Replacements in a minibinder against von Willebrand factor A domain-containing protein 5A

Target, from Otophysi (possibly a single domain of the protein): MDPLLQLVSLLQLVSLQKASGCWELNASLAAVFGKTESEVANHRPAQVDGSVWATVLALIWLYACRSDDQVEWQFVAMKAASWIRSQKPEGLSQCVSDGNVLLGGQVTEGMLGI

Starting minibinder, 89 residues: MERLLRRVIKSIRKKLKKLEKLSGGSSELSEIFEKLDKIFDQIFNRYHEYGDDPDFKAMWLKEVILILERIERLLEALERAIKAKRRRK

A model of the two together, with the target as the first chain:
Amino acid sequence: MDPLLQLVSLLQLVSLQKASGCWELNASLAAVFGKTESEVANHRPAQVDGSVWATVLALIWLYACRSDDQVEWQFVAMKAASWIRSQKPEGLSQCVSDGNVLLGGQVTEGMLGI
Amino acid sequence: MERLLRRVIKSIRKKLKKLEKLSGGSSELSEIFEKLDKIFDQIFNRYHEYGDDPDFKAMWLKEVILILERIERLLEALERAIKAKRRRK
Repeated sequence: MDPLLQLVSLLQLVSLQKASGCWELNASLAAVFGKTESEVANHRPAQVDGSVWATVLALIWLYACRSDDQVEWQFVAMKAASWIRSQKPEGLSQCVSDGNVLLGGQVTEGMLGI
Repeated sequence: MERLLRRVIKSIRKKLKKLEKLSGGSSELSEIFEKLDKIFDQIFNRYHEYGDDPDFKAMWLKEVILILERIERLLEALERAIKAKRRRK
């Protein structure tokens, strides 16, 4: 049952990705992380755009929680990283640090390709 | 790839219905079925939305289908496990 629920969560994440490569910060995305929308929104660094925050969180979740499934999301992650780079965001180091704290991950900007 | 997507989704729905019957109407399986139906709708919405980037659409859909095929295989394994348990009675 747990492996099935994990794949359903992965499918949900992938299904929410926009064509640009980003995610919206909303309740559907937060549920993938096992969080409420408020929990996710309250941890966002002040200078970071909501879509950048959501997209960094999605990448952290993939690399930290779904590493065994990487063949099934490597294009999704590549497009997301490319989108983040195109946004030239400020506070990206803080964003990754705060996202790791929220999700219990230890991924680096280098691992995410951002 | 749309025909393959529809075929795998149909197969998953059929297997979930069979598992609900074999499990005596498990509420957990019913909740998963409802969640997957909503996700299937989202997949088709995104698939139709992505018409402006055909390379992304093709690769995104390939990864969606890989995940669906893993789900399908897990449902098959669960069915076999339930049937094997029943034979021991």

The site is largely helical. Target L4, L7, V8, L10, L11 and V14 form a hydrophobic strip that meets binder helices 2 and 3. Helix 3 also reaches target E72 to K79, where charged and aromatic side chains lie beside accessible backbone. The structures and effects on binding described here are presumably sensible estimates from a prediction model, and none has been measured.

Each mutant is built on and compared with the parent sequence, the best design so far. Its replacements are carried forward only where stated.

1. R46W+L68F+R70N has lower predicted affinity. In binder helix 3, N70 trades the arginine's salt bridges with target D69 and E72 for a hydrogen bond to E72, plausibly a poorer match for this acidic patch. Binder F68 still meets target L11, while W46 bonds to the target backbone at Q17 instead of S15 and L16.

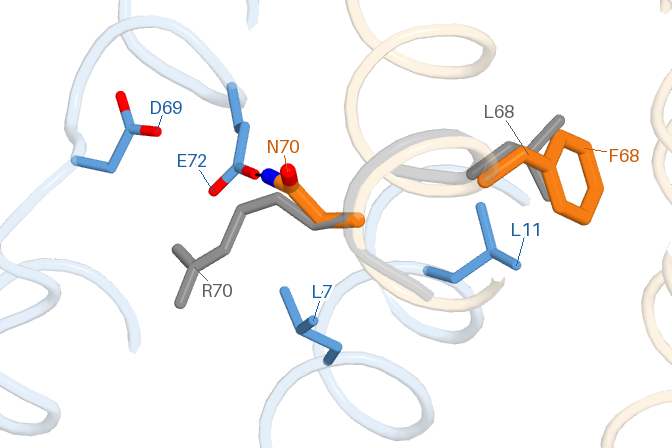
Binder R70N and L68F (old side chains gray, new orange) with target L7, L11, D69 and E72 (blue). Throughout, dashed lines are the polar contacts of just the one model drawn; a bond that most other predictions lack is treated as absent in the text.

2. I32V+Q42M+I67S is far less likely to bind, by the model. Binder S67 in helix 3 hydrogen-bonds to target E72 but no longer reaches L10 or V14, probably leaving the strip poorly covered. In helix 2, V32 loses target L5, whereas M42 retains the glutamine's partners.

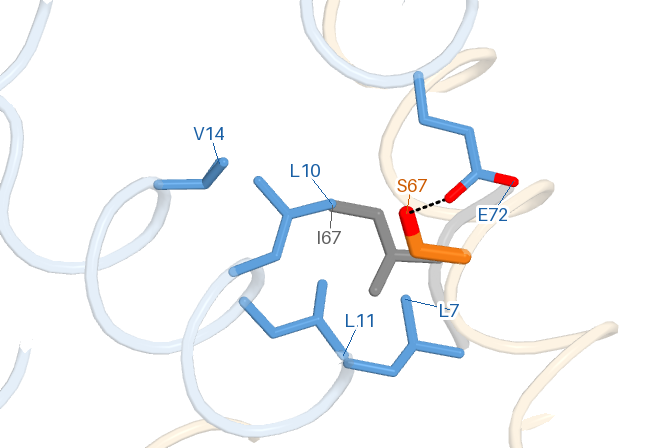
Binder I67S with target L10, L11, V14 and E72.

3. With F56Y+E63M, predicted affinity falls. Binder E63 in helix 3 hydrogen-bonds to the backbone of target Q74, F75 and V76. Methionine offers only packing there, which may leave those polar groups unsatisfied. Binder Y56 exchanges contact with target A19 for a hydrogen bond to Q17.

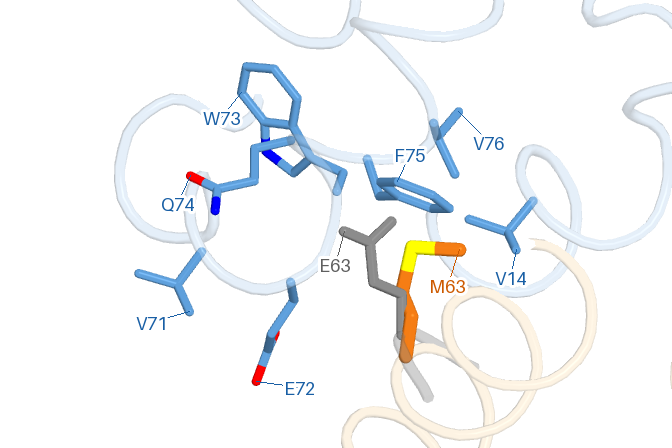
Binder E63M with target V14 and V71 to V76.

4. The model finds L36F+I43L+R46P less likely to bind. Binder P46 loses the bonds to the target backbone, and proline may also distort helix 2. Binder L43 shifts from target L11 to S15, while F36 stays against target V8.

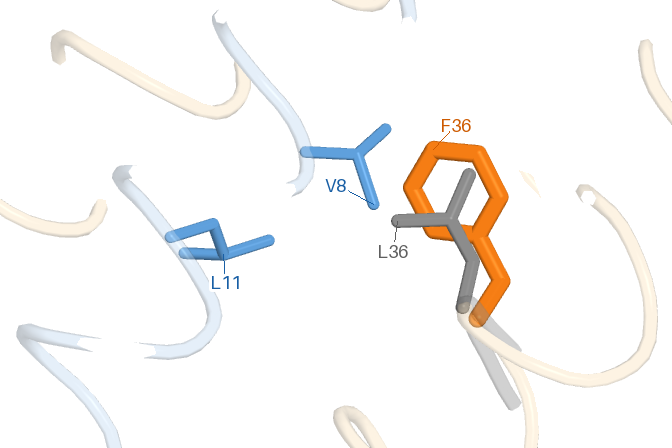
Binder L36F with target V8 and L11.

5. Predicted affinity for R46V+I67Y is much lower. Binder Y67 keeps the isoleucine's partners and adds a bond to the target E72 backbone, but binder E63 slips off target E72 and W73, suggesting crowding by the ring. Binder V46 only grazes target S15.

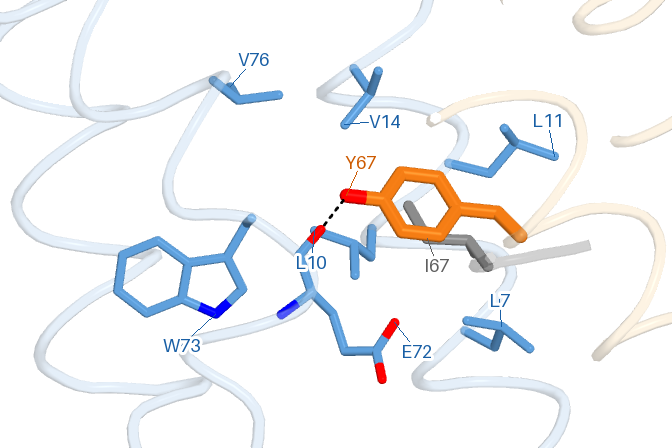
Binder I67Y with target L10, L11, V14, E72 and W73.

6. L36I+I43A sharply lowers predicted affinity. Binder I36 still meets target V8, while A43 gives up target L11. These modest contact changes in helix 2 do not explain so large a drop.

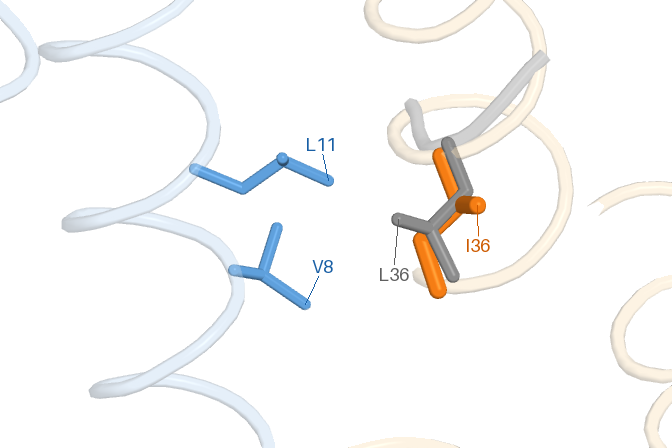
Binder L36I with target V8 and L11.

7. I39F+I71A makes binding less likely in the model. Binder A71 in helix 3 loses target L4, and F39 in helix 2 meets target S15 in place of Q12. Binder I43 and I67 also lose target L11 and V14, respectively, so the helices may fit the strip less closely.

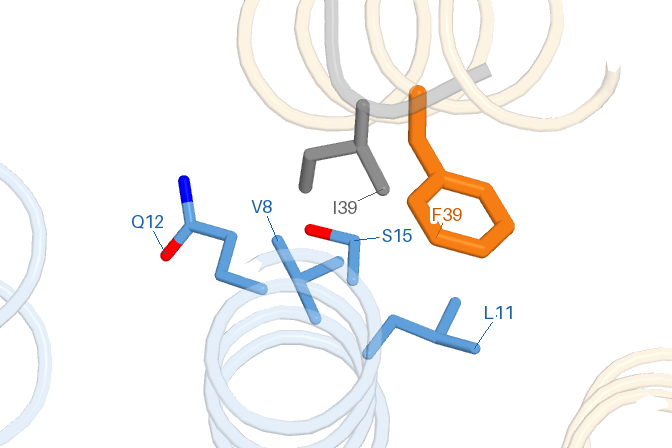
Binder I39F with target V8, L11, Q12 and S15.

8. For L36W+W60D+I71L, predicted affinity is lower. Binder W60 in helix 3 both rests against target V14 and hydrogen-bonds to its backbone. Aspartate abandons these contacts for target F75 and a salt bridge with K79. Binder W36 moves from target V8 to L11, and L71 loses target L4, so the cost may be shared.

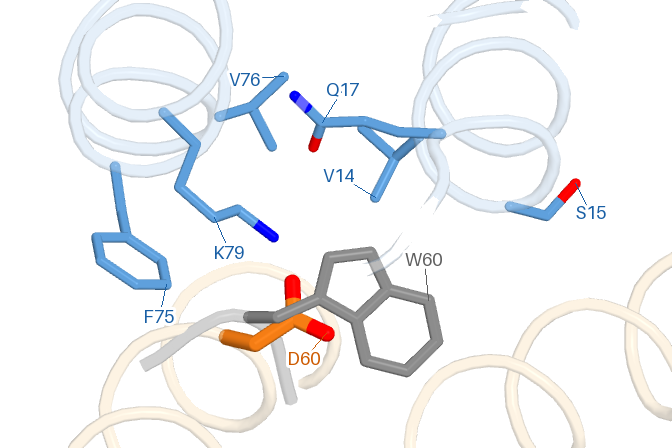
Binder W60D with target V14, F75 and K79.

9. F56G+E63Q+R88A leaves predicted affinity about the same. Binder Q63 keeps the glutamate's backbone bonds and adds others to target V71 and E72, suggesting that this position needs no charge. Binder G56 sheds nearly all the ring's packing, and position 88 has no steady target contact.

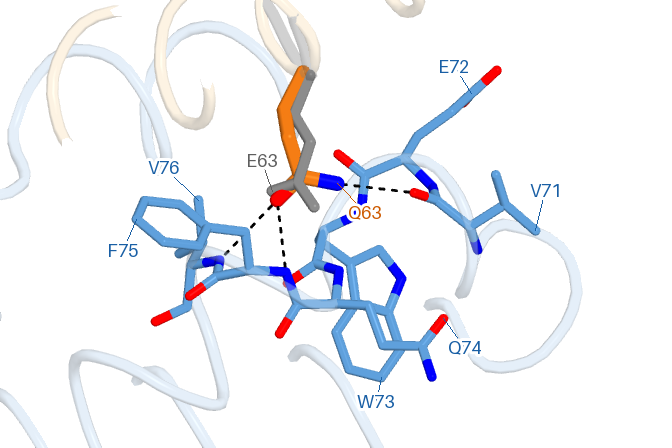
Binder E63Q with target V71 to V76.

10. By the model, I67F+L75I is much less likely to bind. Both new side chains keep their predecessors' partners, but binder E63 loses its packing against target E72 and W73 and its bond to the Q74 backbone. As with tyrosine, a ring at binder position 67 appears to displace this neighbour.

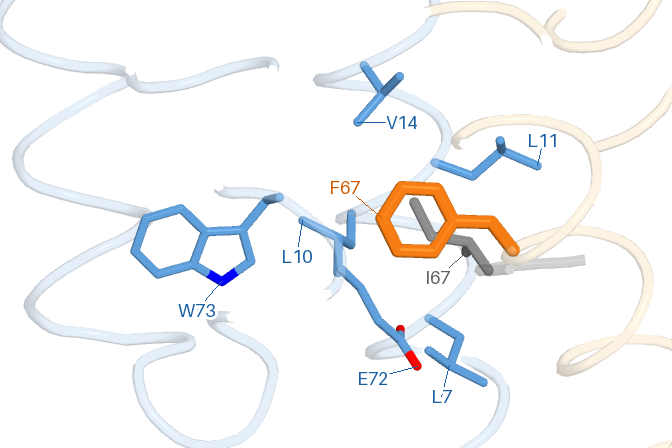
Binder I67F with target L10, L11, V14, E72 and W73.

11. L36I+R46V+E63Q reduces predicted affinity. Binder V46 cannot reproduce the arginine's hydrogen bonds, and the salt bridge from binder D53 to target K79 disappears. Binder I36 stays on target V8, and Q63 still bonds to the target backbone. Since mutant 9 tolerates E63Q, the other replacements are likelier causes.

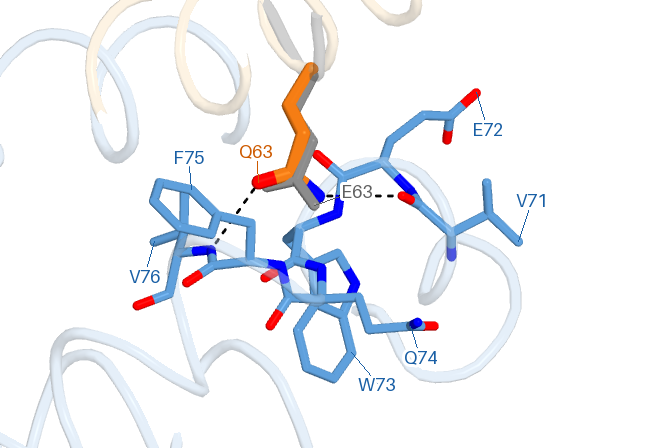
Binder E63Q beside target V71 to V76.

12. Predicted affinity drops with L66E+L68I. In binder helix 3, position 66 still only brushes target V71 and E72, and I68 keeps target L11. The new carboxylate may be repelled by target E72, and binder I67 loses target V14, but neither cause is isolated.

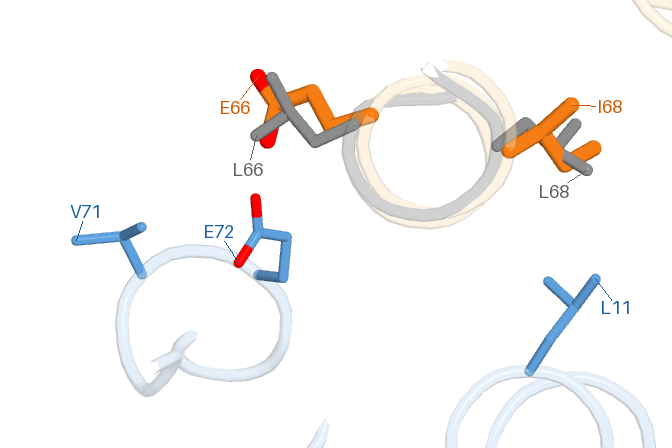
Binder L66E and L68I with target L11, V71 and E72.

13. Y50E+E63D is about as likely to bind as the parent sequence, by the model. The shorter binder D63 still bonds to the backbone of target F75 and V76. Binder E50 leaves the target Q17 to A19 loop, and binder R46 and D53 lose their polar links, so those contacts seem dispensable in this setting.

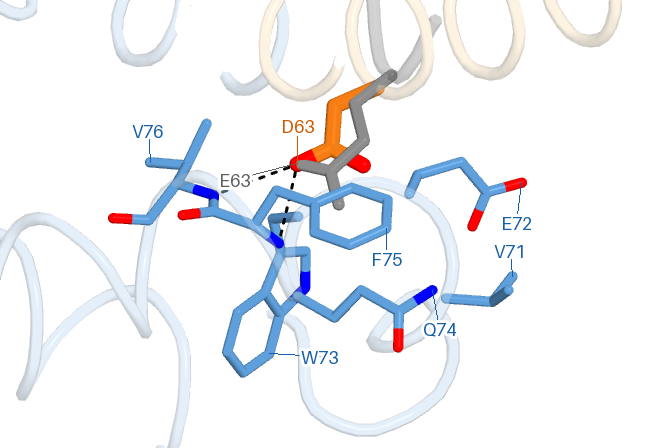
Binder E63D with target V71 to V76.

14. K62Y+L74E has higher predicted affinity and becomes the parent sequence. In helix 3, binder E74 keeps target P3 and trades L7 for L4, while Y62 lightly touches target F75. Binder L66 now packs against target E72, and binder I71 against target L11. The helix may sit more snugly, though neither replacement can be credited alone.

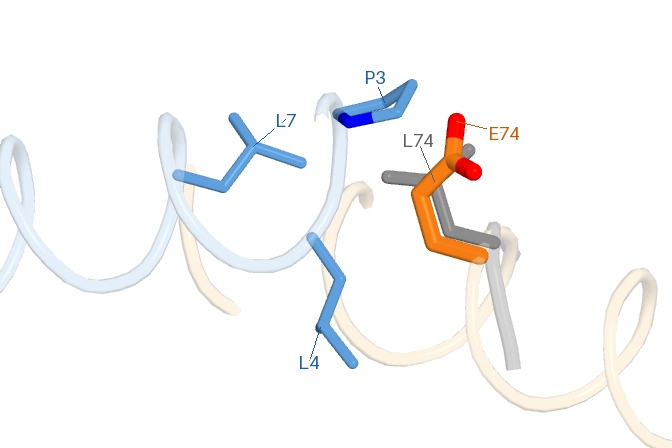
Binder L74E with target P3, L4 and L7.

15. With M59I+V64Y, predicted affinity is far lower. Binder V64 in helix 3 only skims target L11 and V14, whereas tyrosine presses against them and bonds to the S15 backbone. Its bulk may push neighbours aside, since binder Y50, D53 and W60 lose polar links to target Q17, K79 and V14, respectively. Binder I59 stays on target F75.

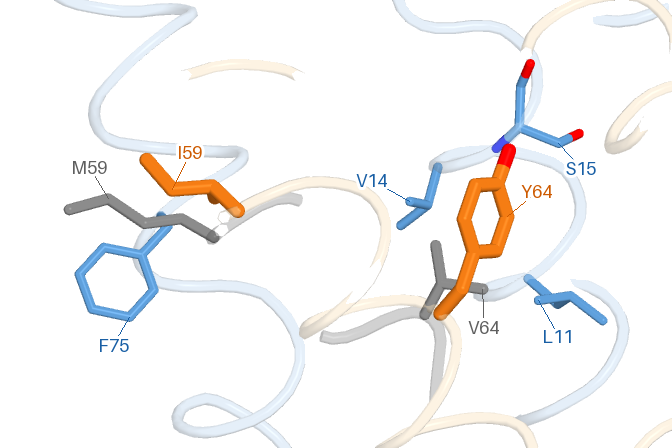
Binder V64Y and M59I with target L11, V14, S15 and F75.

16. Predicted affinity is essentially unchanged by L29V+I43V. In helix 2, binder V29 loses a marginal contact with target M1, which binder I32 now covers. Binder V43 gives up target L11, so losing that contact is unlikely to explain mutant 6 by itself.

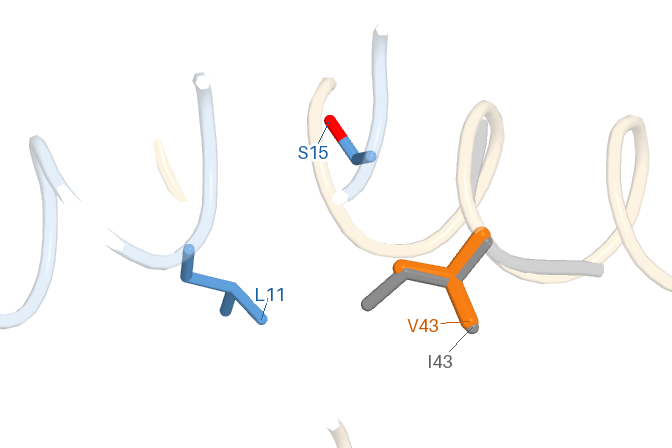
Binder I43V with target L11 and S15.

17. D41T+E63N+R70K is more likely to bind, by the model, and becomes the parent sequence. Binder N63 bonds to the backbone of target V71, E72, F75 and V76, and its neutral amide may suit these acidic surroundings. Binder K70 keeps the salt bridges to target D69 and E72 without the arginine's close approach to positively charged target R66. Binder position 41 makes no steady target contact. The individual contributions are unresolved.

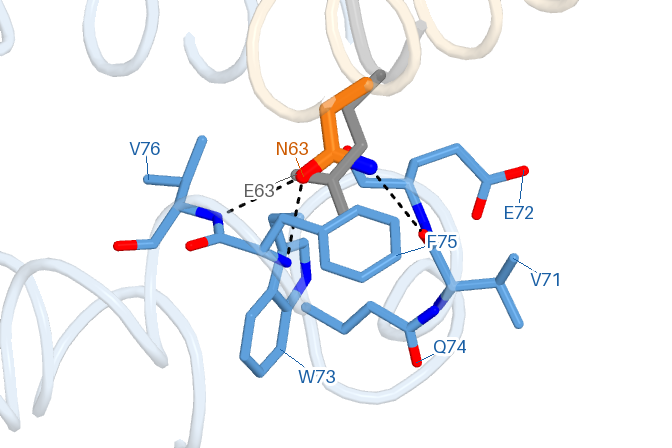
Binder E63N with target V71 to V76.

18. S23A+L36I+W60Y gives lower predicted affinity. Binder Y60 still lies against target V14 but lacks the tryptophan's bond to its backbone, a plausible cost. Binder I36 keeps target V8 yet may also contribute, while position 23 in helix 1 stays outside the interface.

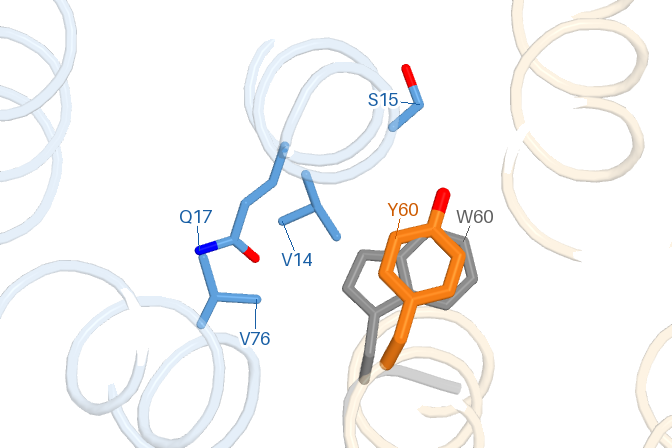
Binder W60Y with target V14, S15, Q17 and V76.

The best design overall is mutant 17, which carries D41T+K62Y+E63N+R70K+L74E. It has higher predicted affinity than the starting minibinder and a confidently modelled interface.

Final sequence: MERLLRRVIKSIRKKLKKLEKLSGGSSELSEIFEKLDKIFTQIFNRYHEYGDDPDFKAMWLYNVILILEKIERELEALERAIKAKRRRK

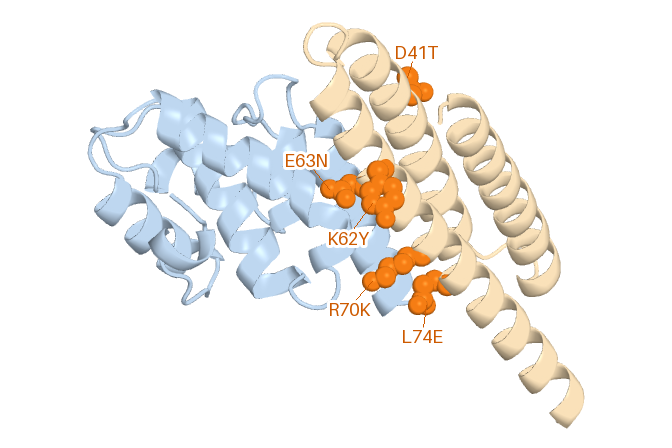
The final complex, with the target pale blue, the binder pale orange and side chains that differ from the start as orange spheres.

The predictions favor aliphatic side chains along the target strip from L4 to V14, supplied by binder I32, L36, I39, I67, L68, I71 and L75. Because replacements always come in groups, each positional preference is an inference. The clearest is for I67, as every mutant with serine, tyrosine or phenylalanine there has much lower predicted affinity. Tyrosine at 64 is also best avoided, and even conservative changes at 36, 68 and 71 accompany predicted losses.

Beside the strip, the model favors a polar side chain at binder position 63 that can bond to the target backbone around F75 and V76. The best design uses asparagine, while glutamate, glutamine and aspartate appear acceptable and methionine does not. Binder position 70 appears to need a positive charge facing target D69 and E72, with lysine in the best design. Binder W60, which combines packing with a backbone bond, is worth keeping. So is R46, although its hydrogen bonds alone may not explain the preference. At the binder's margins, Y62 and E74 are favored as a pair, and positions 29, 50 and 56 seem to allow more freedom.